Designing an antibody against a carrier domain

The target is a carrier domain-containing protein from Pseudomonadota, or possibly one domain of it.

Target sequence: MSMTTEQISQDLMTFLREEFPGQGNELTEEMNLLDDWFLDSLSIVDVVMFLESHFDIAVDRKDITGDNFHSVVALTRYVEQQING

Starting antibody Fv: VH: QVHLVQSGSELKKPGASVKVSCKASGYDSDYFLAKWVRQAPGQGLEWMGWILEVLDESAYAQGFTGRFVFSLDTSVDTAFLEISSLKTEDTGIYYCATNDLNLKGYSGSLHGGLHVWGRGTLVTVSS VL: QSVLTQPPSASGTPGQSVNISCSGSSSNIGIYHVYWYQQLPGTAPKLLIYRNDRRPSGVPDRFSGSKSDTSASLAISGLRSEDEADYYCATRAKEIYGALFGGGTKLTVL

This is the structural model for those sequences.
Amino acid sequence: MSMTTEQISQDLMTFLREEFPGQGNELTEEMNLLDDWFLDSLSIVDVVMFLESHFDIAVDRKDITGDNFHSVVALTRYVEQQING
Amino acid sequence: QVHLVQSGSELKKPGASVKVSCKASGYDSDYFLAKWVRQAPGQGLEWMGWILEVLDESAYAQGFTGRFVFSLDTSVDTAFLEISSLKTEDTGIYYCATNDLNLKGYSGSLHGGLHVWGRGTLVTVSS
Amino acid sequence: QSVLTQPPSASGTPGQSVNISCSGSSSNIGIYHVYWYQQLPGTAPKLLIYRNDRRPSGVPDRFSGSKSDTSASLAISGLRSEDEADYYCATRAKEIYGALFGGGTKLTVL
């Protein structure tokens, strides 16, 4: 069953809101997760584990980068590539 | 199930070094994370820091940035805490802890979700 | 530096309910999840509550957690003698690289 870009993004938004409910303001898809949502190395591992279990993908360690993880937009793109690619 | 098996008690003199081990068993993931917690006699829990294999990274809480060194030997799934230049105030129980990575479906945070604890290693430093 | 404040002690009689408070700030509890640990005498701590109000498998539902603003509370209903232990709240603080533990609460069951 294929997931749409919108479904992937919404699932990521739901996860981040549930996992980090006290990060203050509204989470947006464009928000920088590293600078503004305060994801650190341990939180990035939480995200990786979610990506693997929820989307049934394998995250290559070389892909754990700021370019792929800095926002919901970036994560959505990455997940989409791993599902389709 | 994940279990953490810590090395036995240590009796040391001031100025010596000690290396505490924490072996993970039942671990079925490449994301080994070891967190270290100290408890001095009669005191509360004190956060020391963590070491994370997947990112080759460690972090130390304030007060633990000098004589305390975390390391990993991933070939045997074992984390280590080494304390150099031991002082009598280093006396206490040293716990290792981690998340149960086999529970991938739950949404716990690694920052405070210490699901699995070793039994602790008593380090006694006295002259 | 960030501090989580717990009462040093609490008490109750079997069958009653008790609440253990954990006071923090906008830089810790106000933005991060709260966790609770039970430490029975002579044993390692055990995770009791995660993500403010969730229980790991094997923790009875008479243990419950809640969070409001910059404070958290652990409630224990149907108090039993085996609940006599030290209880620690924990969270993250914005300015540090790890957990922040409360000072602990010694619960006595009379």
């Amino acid at each position: 069953m294929s997931m749409t870009t919108e479904q992937i993004s919404q699932d990521l938004m739901t996860f981040l809101r549930e996992e980090f409910p006290g990060q203050g303001n509204e989470l947006t898809e464009e928000m920088n997760l590293l600078d503004d949502w305060f994801l650190d190395s341990l939180s990035i591992v939480d995200v990786v584990m979610f990506l693997e279990s929820h989307f049934d993908i394998a995250v290559d360690r070389k892909d754990i980068t700021g370019d792929n993880f800095h926002s919901v937009v970036a994560l959505t793109r990455y997940v989409e590539q791993q599902i389709n690619g | 199930q994940v279990h953490l098996v810590q090395s036995g008690s240590e009796l040391k003199k001031p100025g010596a070094s000690v290396k505490v081990s924490c072996k993970a068993s039942g671990y079925d993931s490449d994301y080994f994370l070891a967190k270290w917690v100290r408890q001095a006699p009669g005191q509360g829990l004190e956060w020391m820091g963590w070491i994370l294999e997947v990112l080759d990274e460690s972090a130390y809480a304030q007060g633990f940035t000098g004589r305390f060194v975390f390391s990993l030997d991933t070939s045997v799934d074992t984390a280590f805490l080494e304390i150099s230049s031991l002082k009598t105030e280093d006396t206490g129980i040293y716990y290792c802890a981690t998340n149960d990575l086999n529970l991938k479906g739950y949404s716990g945070s690694l920052h405070g979700g210490l699901h699995v604890w070793g039994r602790g290693t008593l380090v006694t430093v006295s002259s | 530096q960030s501090v989580l404040t717990q009462p040093p002690s609490a008490s109750g009689t079997p069958g009653q309910s008790v609440n253990i408070s954990c006071s923090g700030s906008s830089s810790n509890i106000g933005i991060y999840h709260v966790y609770w640990y039970q430490q029975l005498p002579g044993t390692a701590p055990k995770l009791l509550i995660y993500r403010n109000d969730r229980r790991p498998s094997g923790v009875p539902d008479r243990f419950s957690g809640s969070k409001s603003d910059t404070s958290a509370s652990l409630a224990i209903s149907g108090l039993r003698s085996e609940d006599e232990a030290d209880y620690y709240c924990a969270t993250r603080a914005k300015e540090i690289y790890g957990a922040l533990f409360g000072g602990g609460t010694k619960l006595t069951v009379l």

The site centres on a helix bearing nonpolar Leu42, Val45 and Met49, with acidic Asp40, Asp46 and Glu52 nearby. Antibody residues carry VH or VL, and all others belong to the target. Numbering is sequential along each chain. Every structure and binding effect here comes from computation, not measurement. Each variant is compared with the baseline, the best design so far.

VH Asp28 has no steady target contact, and VH Leu33 only grazes Leu42. Would VH D28T and L33V help or hurt the interaction?

Prediction: Help, and both enter the baseline. Neither position gains a contact, but VH Leu52 now meets Ser41 and VL Tyr32 meets Phe20, suggesting an indirect effect.

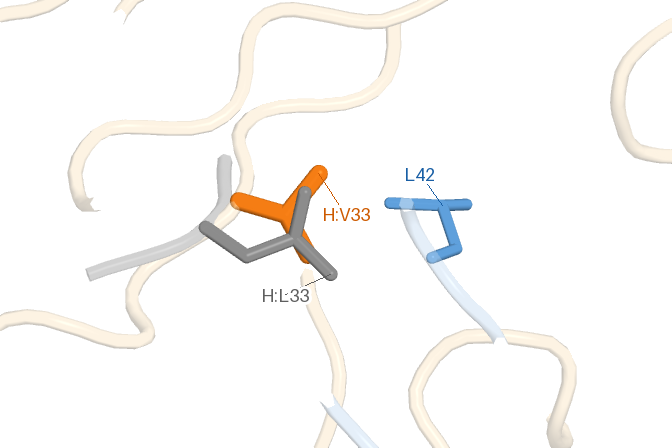
VH L33V beside Leu42, with the old side chain gray, the new one orange and target residues blue. The close-ups each come from a single predicted structure, whose polar contacts are dashed; the text follows the consensus of the predictions, so the two can differ.

VH Leu52 rests against Ser41, Leu42 and Val45, and VH Tyr106 against Phe15 and Phe50. How would VH L52S and Y106V change the interaction?

Prediction: They would weaken it greatly. Neither smaller residue keeps a steady contact, so lost packing is the likely cost.

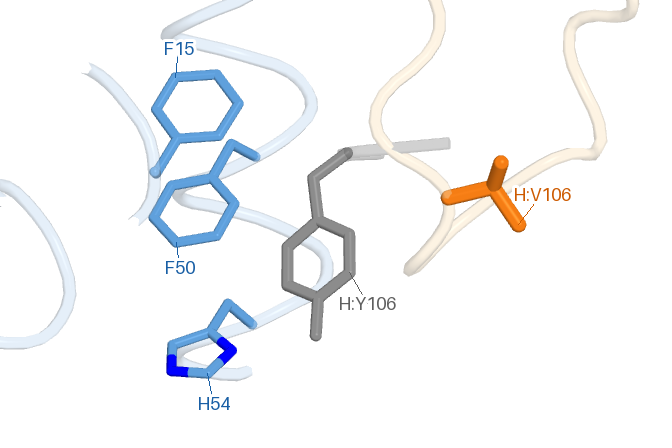
VH Y106V with Phe15, Phe50 and His54.

Would a variant with VH L52N and Y106L, at those same packing positions, bind less well than the baseline?

Prediction: Yes, less well. VH Asn52 keeps only Val45, VH Leu106 holds nothing steadily, and hydrogen bonds to Glu52 and Asp46 disappear elsewhere. Thinner packing may again be responsible.

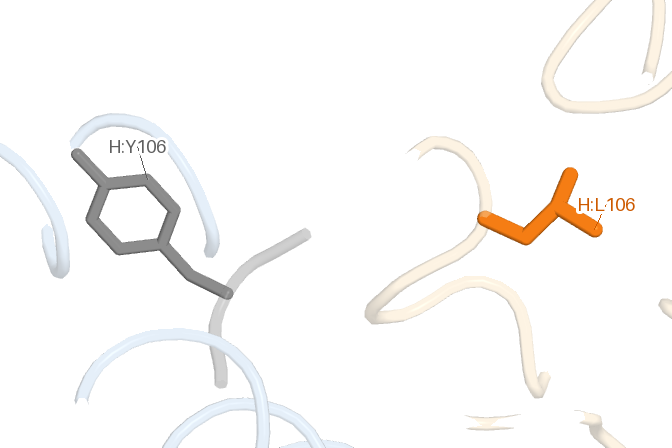
VH Y106L, with the old binder laid onto the new pose and no target residue near enough to draw.

VH Tyr31 covers Val45, Val48 and Met49 and hydrogen-bonds to Glu52. VH Leu55 touches Ser41, Val45 and Ile64, while VL Gly30 grazes Gly22. Would VH Y31L and L55I with VL G30T help or hurt?

Prediction: Hurt. VH Leu31 loses Val48 and Glu52, VH Ile55 keeps only Ile64, and VL Thr30 adds nothing. Reach and shape probably matter as well as hydrophobicity.

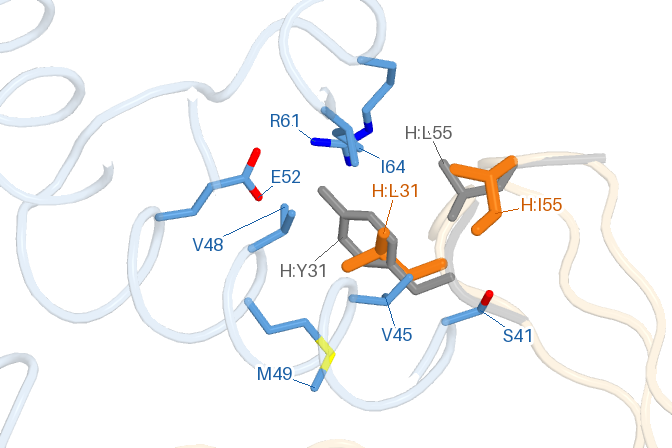
VH Y31L and L55I with Ser41, Val45, Val48, Met49, Glu52 and Ile64.

VH Trp50 leans on Leu42, and VL Arg51 forms a salt bridge with Glu19. How would VH W50M and VL R51K change the interaction?

Prediction: They would weaken it. Both contacts survive, leaving no obvious local explanation, though VH Ser109 loses its hydrogen bond to Asp46.

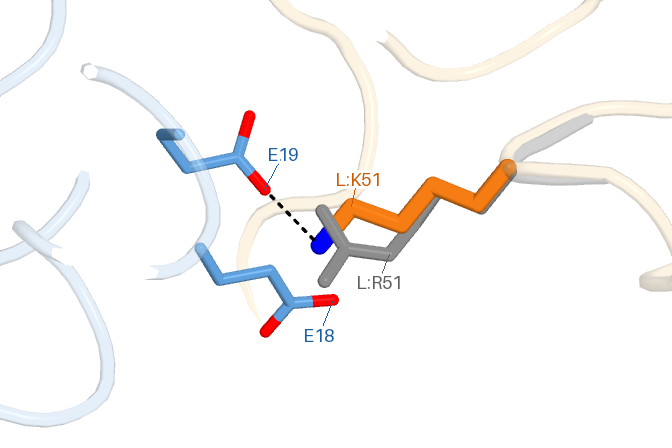
VL R51K near Glu18 and Glu19, with the old binder laid onto the new pose.

VH Glu57 hydrogen-bonds to Ser41. VH Leu110 lies across Leu42, Val45, Asp46 and Met49, and VH His111 bonds to Asp40 while touching Leu42 and Ser43. Would the VH E57N, L110R and H111L variant bind less well?

Prediction: Yes, far less well. No reliable pose emerges. Putting a charge on the nonpolar patch could be costly, but the mutations cannot be judged separately.

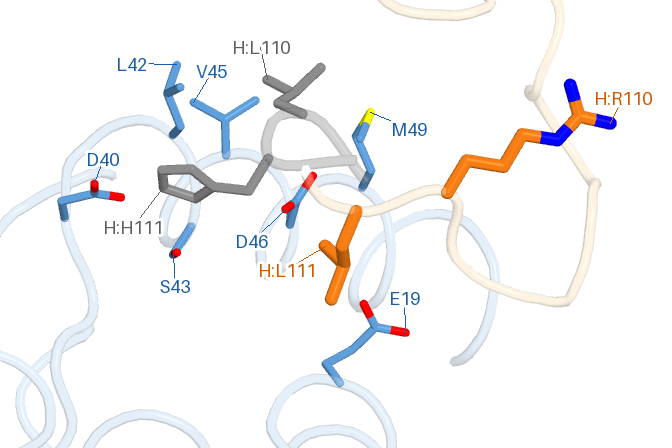
VH H111L and L110R, laid onto the earlier pose, near Asp40, Leu42, Val45, Asp46 and Met49.

VH Val54 touches Val45 and Arg61, and VH His111 still bonds to Asp40. Would VH V54I and H111S help or hurt?

Prediction: Help, and both are carried forward. VH Ile54 keeps Val45 and a backbone bond to Arg61. VH Ser111 leaves Asp40 and hydrogen-bonds to Asp46 through both backbone and side chain. A small hydroxyl donor plausibly suits that carboxylate, although either mutation may contribute.

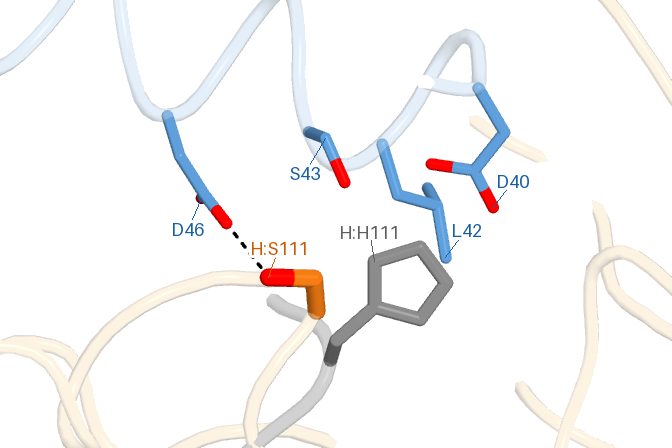
VH H111S with Asp40, Leu42, Ser43 and Asp46.

With VH Glu57 bonded to Ser41 and VH Ser111 to Asp46, how would VH E57T and S111Y change the interaction?

Prediction: They would weaken it sharply. VH Thr57 scarcely reaches Ser41, and VH Tyr111 turns to Asp40 and Leu42. The new contacts apparently cannot repay the lost hydrogen bonds.

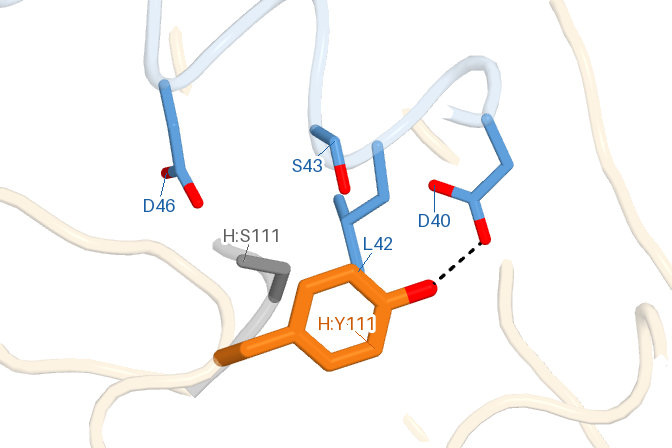
VH S111Y with Asp40, Leu42, Ser43 and Asp46.

VH Tyr31 engages Val45, Met49 and Glu52, and VH Leu55 sits against Val45 and Ile64. Would the VH Y31R and L55A variant bind less well?

Prediction: Yes, much less well. Its placement is uncertain, but a charged side chain and a very short one probably cover this nonpolar surface poorly.

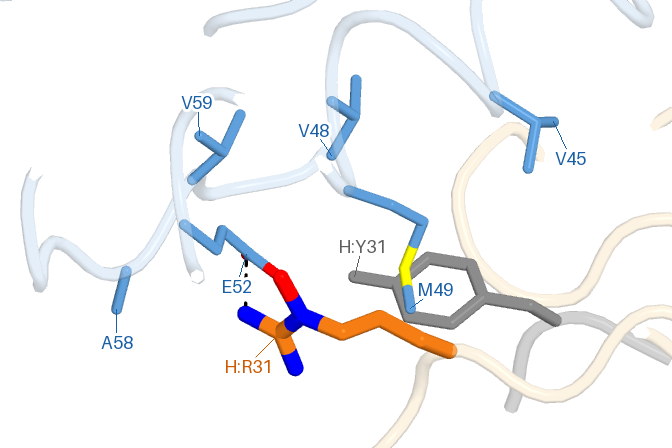
VH Y31R with Val45, Val48, Met49 and Glu52.

VH Ser111 holds Asp46, while VL Gly30 only brushes Gly22. Would VH S111G and VL G30A help or hurt?

Prediction: Hurt, badly. VL Ala30 remains marginal, and VH Gly111 loses even the backbone bond to Asp46. Glycine lacks the hydroxyl and may also loosen the loop.

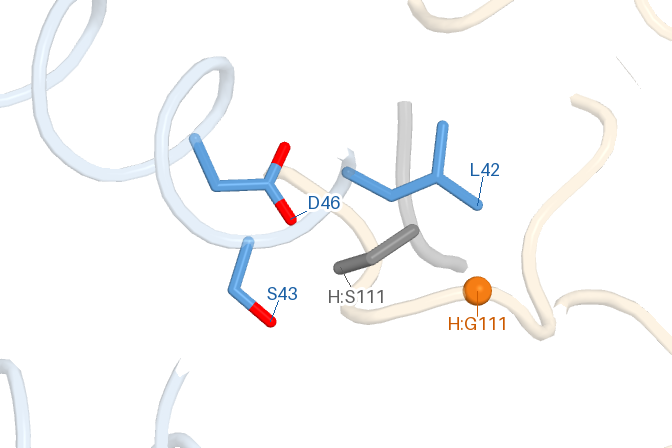
VH S111G with Leu42, Ser43 and Asp46.

VH Ile54 touches Val45 and bonds through its backbone to Arg61, and VH Ser111 bonds to Asp46. How would VH I54Y and S111K change the interaction?

Prediction: They would weaken it. Yet VH Tyr54 reaches Ile64, and VH Lys111 gains packing and a salt bridge to Asp40. Losing the backbone bond to Arg61 and the hydroxyl bond to Asp46 may outweigh these gains, but the contacts do not settle it.

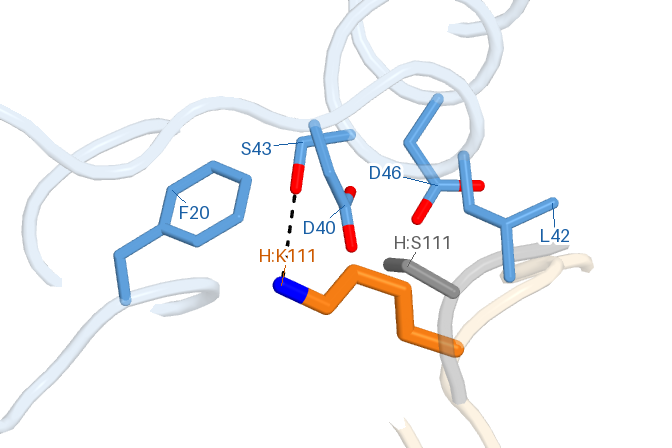
VH S111K with Phe20, Asp40, Leu42, Ser43 and Asp46.

VH Leu52 now rests on Leu42, and VL Gly30 skims Gly22. Would the variant with VH L52Y and VL G30Q bind less well?

Prediction: Yes, by a wide margin. There is no dependable pose to inspect, though tyrosine may be too bulky against the helix.

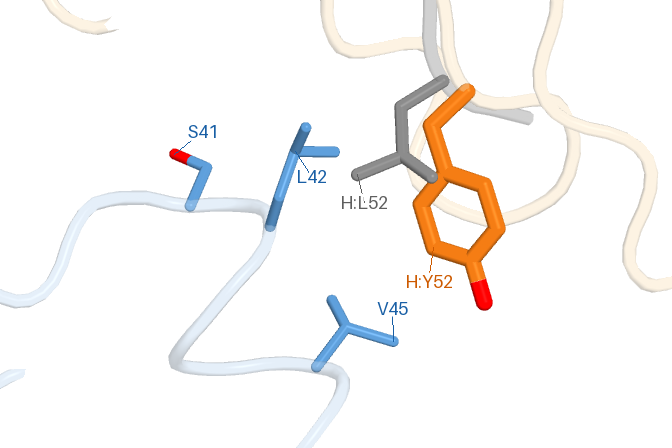
VH L52Y, laid onto the earlier pose, with Ser41, Leu42 and Val45.

VH Leu55 contacts Val45, Ile64 and Arg61. VL Tyr32 touches Phe20, and VL His33 rests on Pro21 while bonding to the backbone of Glu18 and Glu19. Would VH L55F with VL Y32N and H33Y help or hurt?

Prediction: Help, and all three join the baseline. VH Phe55 spans Ser41, Ile44, Val45 and Ile64. VL Asn32 has no steady contact, while VL Tyr33 keeps Glu18 and Pro21. Broader coverage by the phenyl ring is a plausible reason, though no variant isolates it.

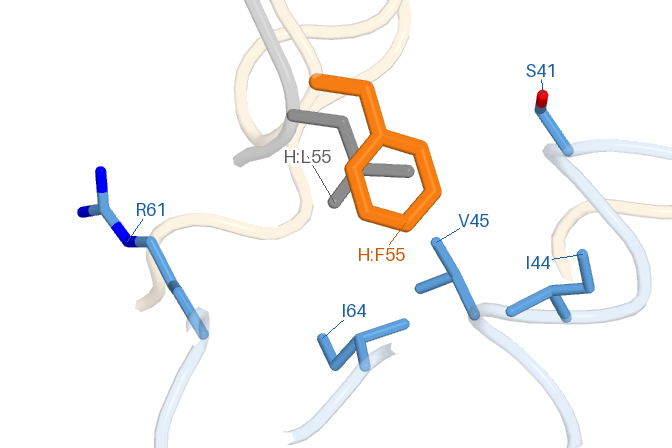
VH L55F with Ser41, Ile44, Val45, Arg61 and Ile64.

Salt bridges join VH Asp30 to Arg61 and VL Arg92 to Asp40, and VH Glu57 bonds to Ser41. How would VH D30Y and E57H with VL R92Y change the interaction?

Prediction: They would weaken it greatly. VH His57 keeps its bond, but both salt bridges vanish, suggesting that charge pairing matters.

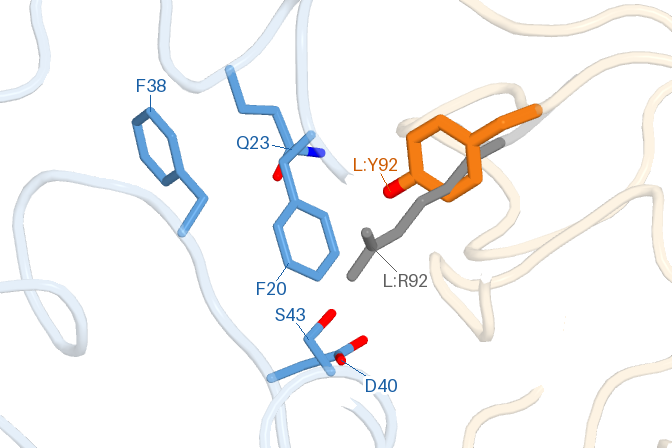
VL R92Y with Phe20, Gln23, Phe38, Asp40 and Ser43.

VH Leu52 lies against Ser41, Leu42 and Val45, and VH Ser109 hydrogen-bonds to Glu19 and Asp46. Would the VH L52R and S109R variant bind less well?

Prediction: Yes, far less well. No trustworthy pose results. Even on an acidic target, arginine may be too large for these positions.

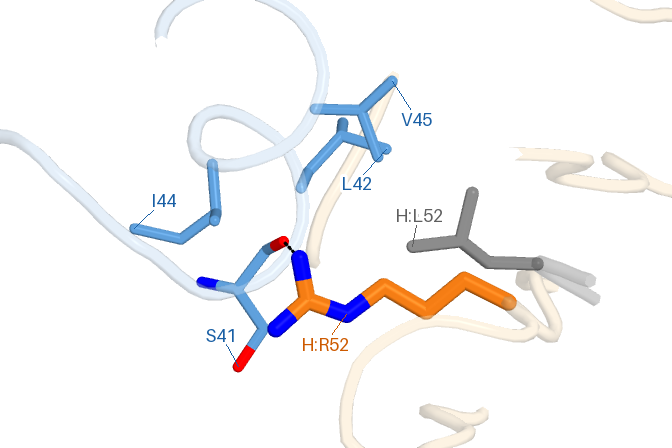
VH L52R with Ser41, Leu42, Ile44 and Val45.

VH Ser111 touches Ser43 and bonds to Asp46, and VL Tyr33 contacts Glu18 and Pro21. Would VH S111N and VL Y33Q help or hurt?

Prediction: Hurt. VH Asn111 bonds to Ser43 but holds Asp46 only through its backbone, and VL Gln33 keeps Glu18 but loses Pro21. Either loss could explain the decline.

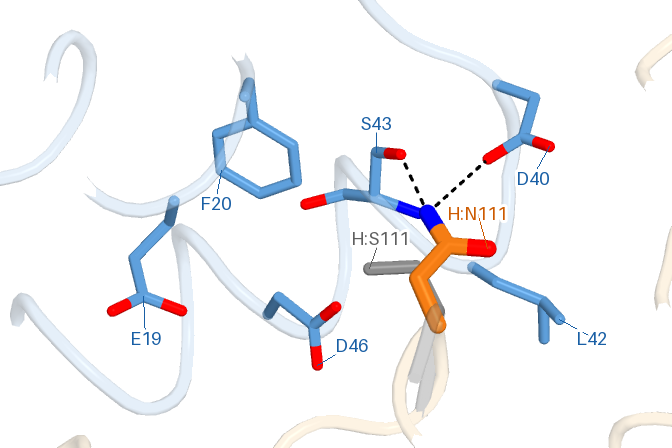
VH S111N with Asp40, Leu42, Ser43 and Asp46.

The best design overall carries VH D28T, L33V, V54I, L55F and H111S with VL Y32N and H33Y. It is predicted to bind far better than the start, with a confidently modelled interface.

Final sequence: VH: QVHLVQSGSELKKPGASVKVSCKASGYTSDYFVAKWVRQAPGQGLEWMGWILEIFDESAYAQGFTGRFVFSLDTSVDTAFLEISSLKTEDTGIYYCATNDLNLKGYSGSLSGGLHVWGRGTLVTVSS VL: QSVLTQPPSASGTPGQSVNISCSGSSSNIGINYVYWYQQLPGTAPKLLIYRNDRRPSGVPDRFSGSKSDTSASLAISGLRSEDEADYYCATRAKEIYGALFGGGTKLTVL

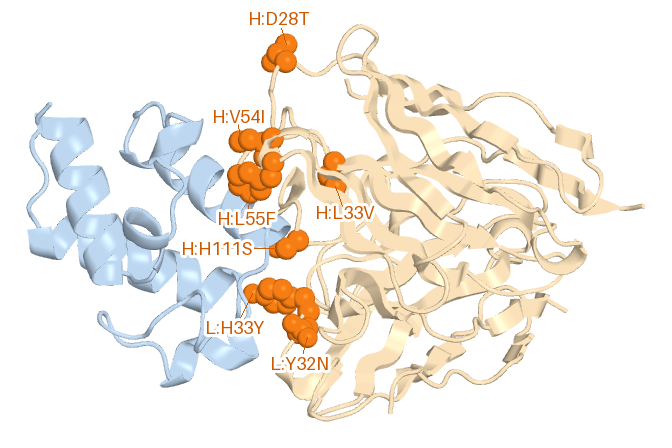
The final complex, with the target pale blue, the binder pale orange and mutated side chains as orange spheres.

What, then, does this target want? The predictions favor well-fitted nonpolar cover over Leu42, Val45, Met49 and their neighbours, supplied by VH Tyr31, Trp50, Leu52, Phe55 and Leu110. Beside Asp46 they favor small hydroxyl donors, VH Ser109 and Ser111. Around the rim they favor paired charges, VH Asp30 with Arg61 and VL Arg51, Arg54 and Arg92 with Glu19, Glu18 and Asp40, plus VH Glu57 at Ser41 and the ring of VL Tyr33 on Pro21.

They disfavor arginine on the nonpolar patch, polar or bulky replacements for VH Leu52, giving up the hydroxyl of VH Ser111, and breaking the salt bridges. Because the mutations come in groups, each single-position preference remains an inference.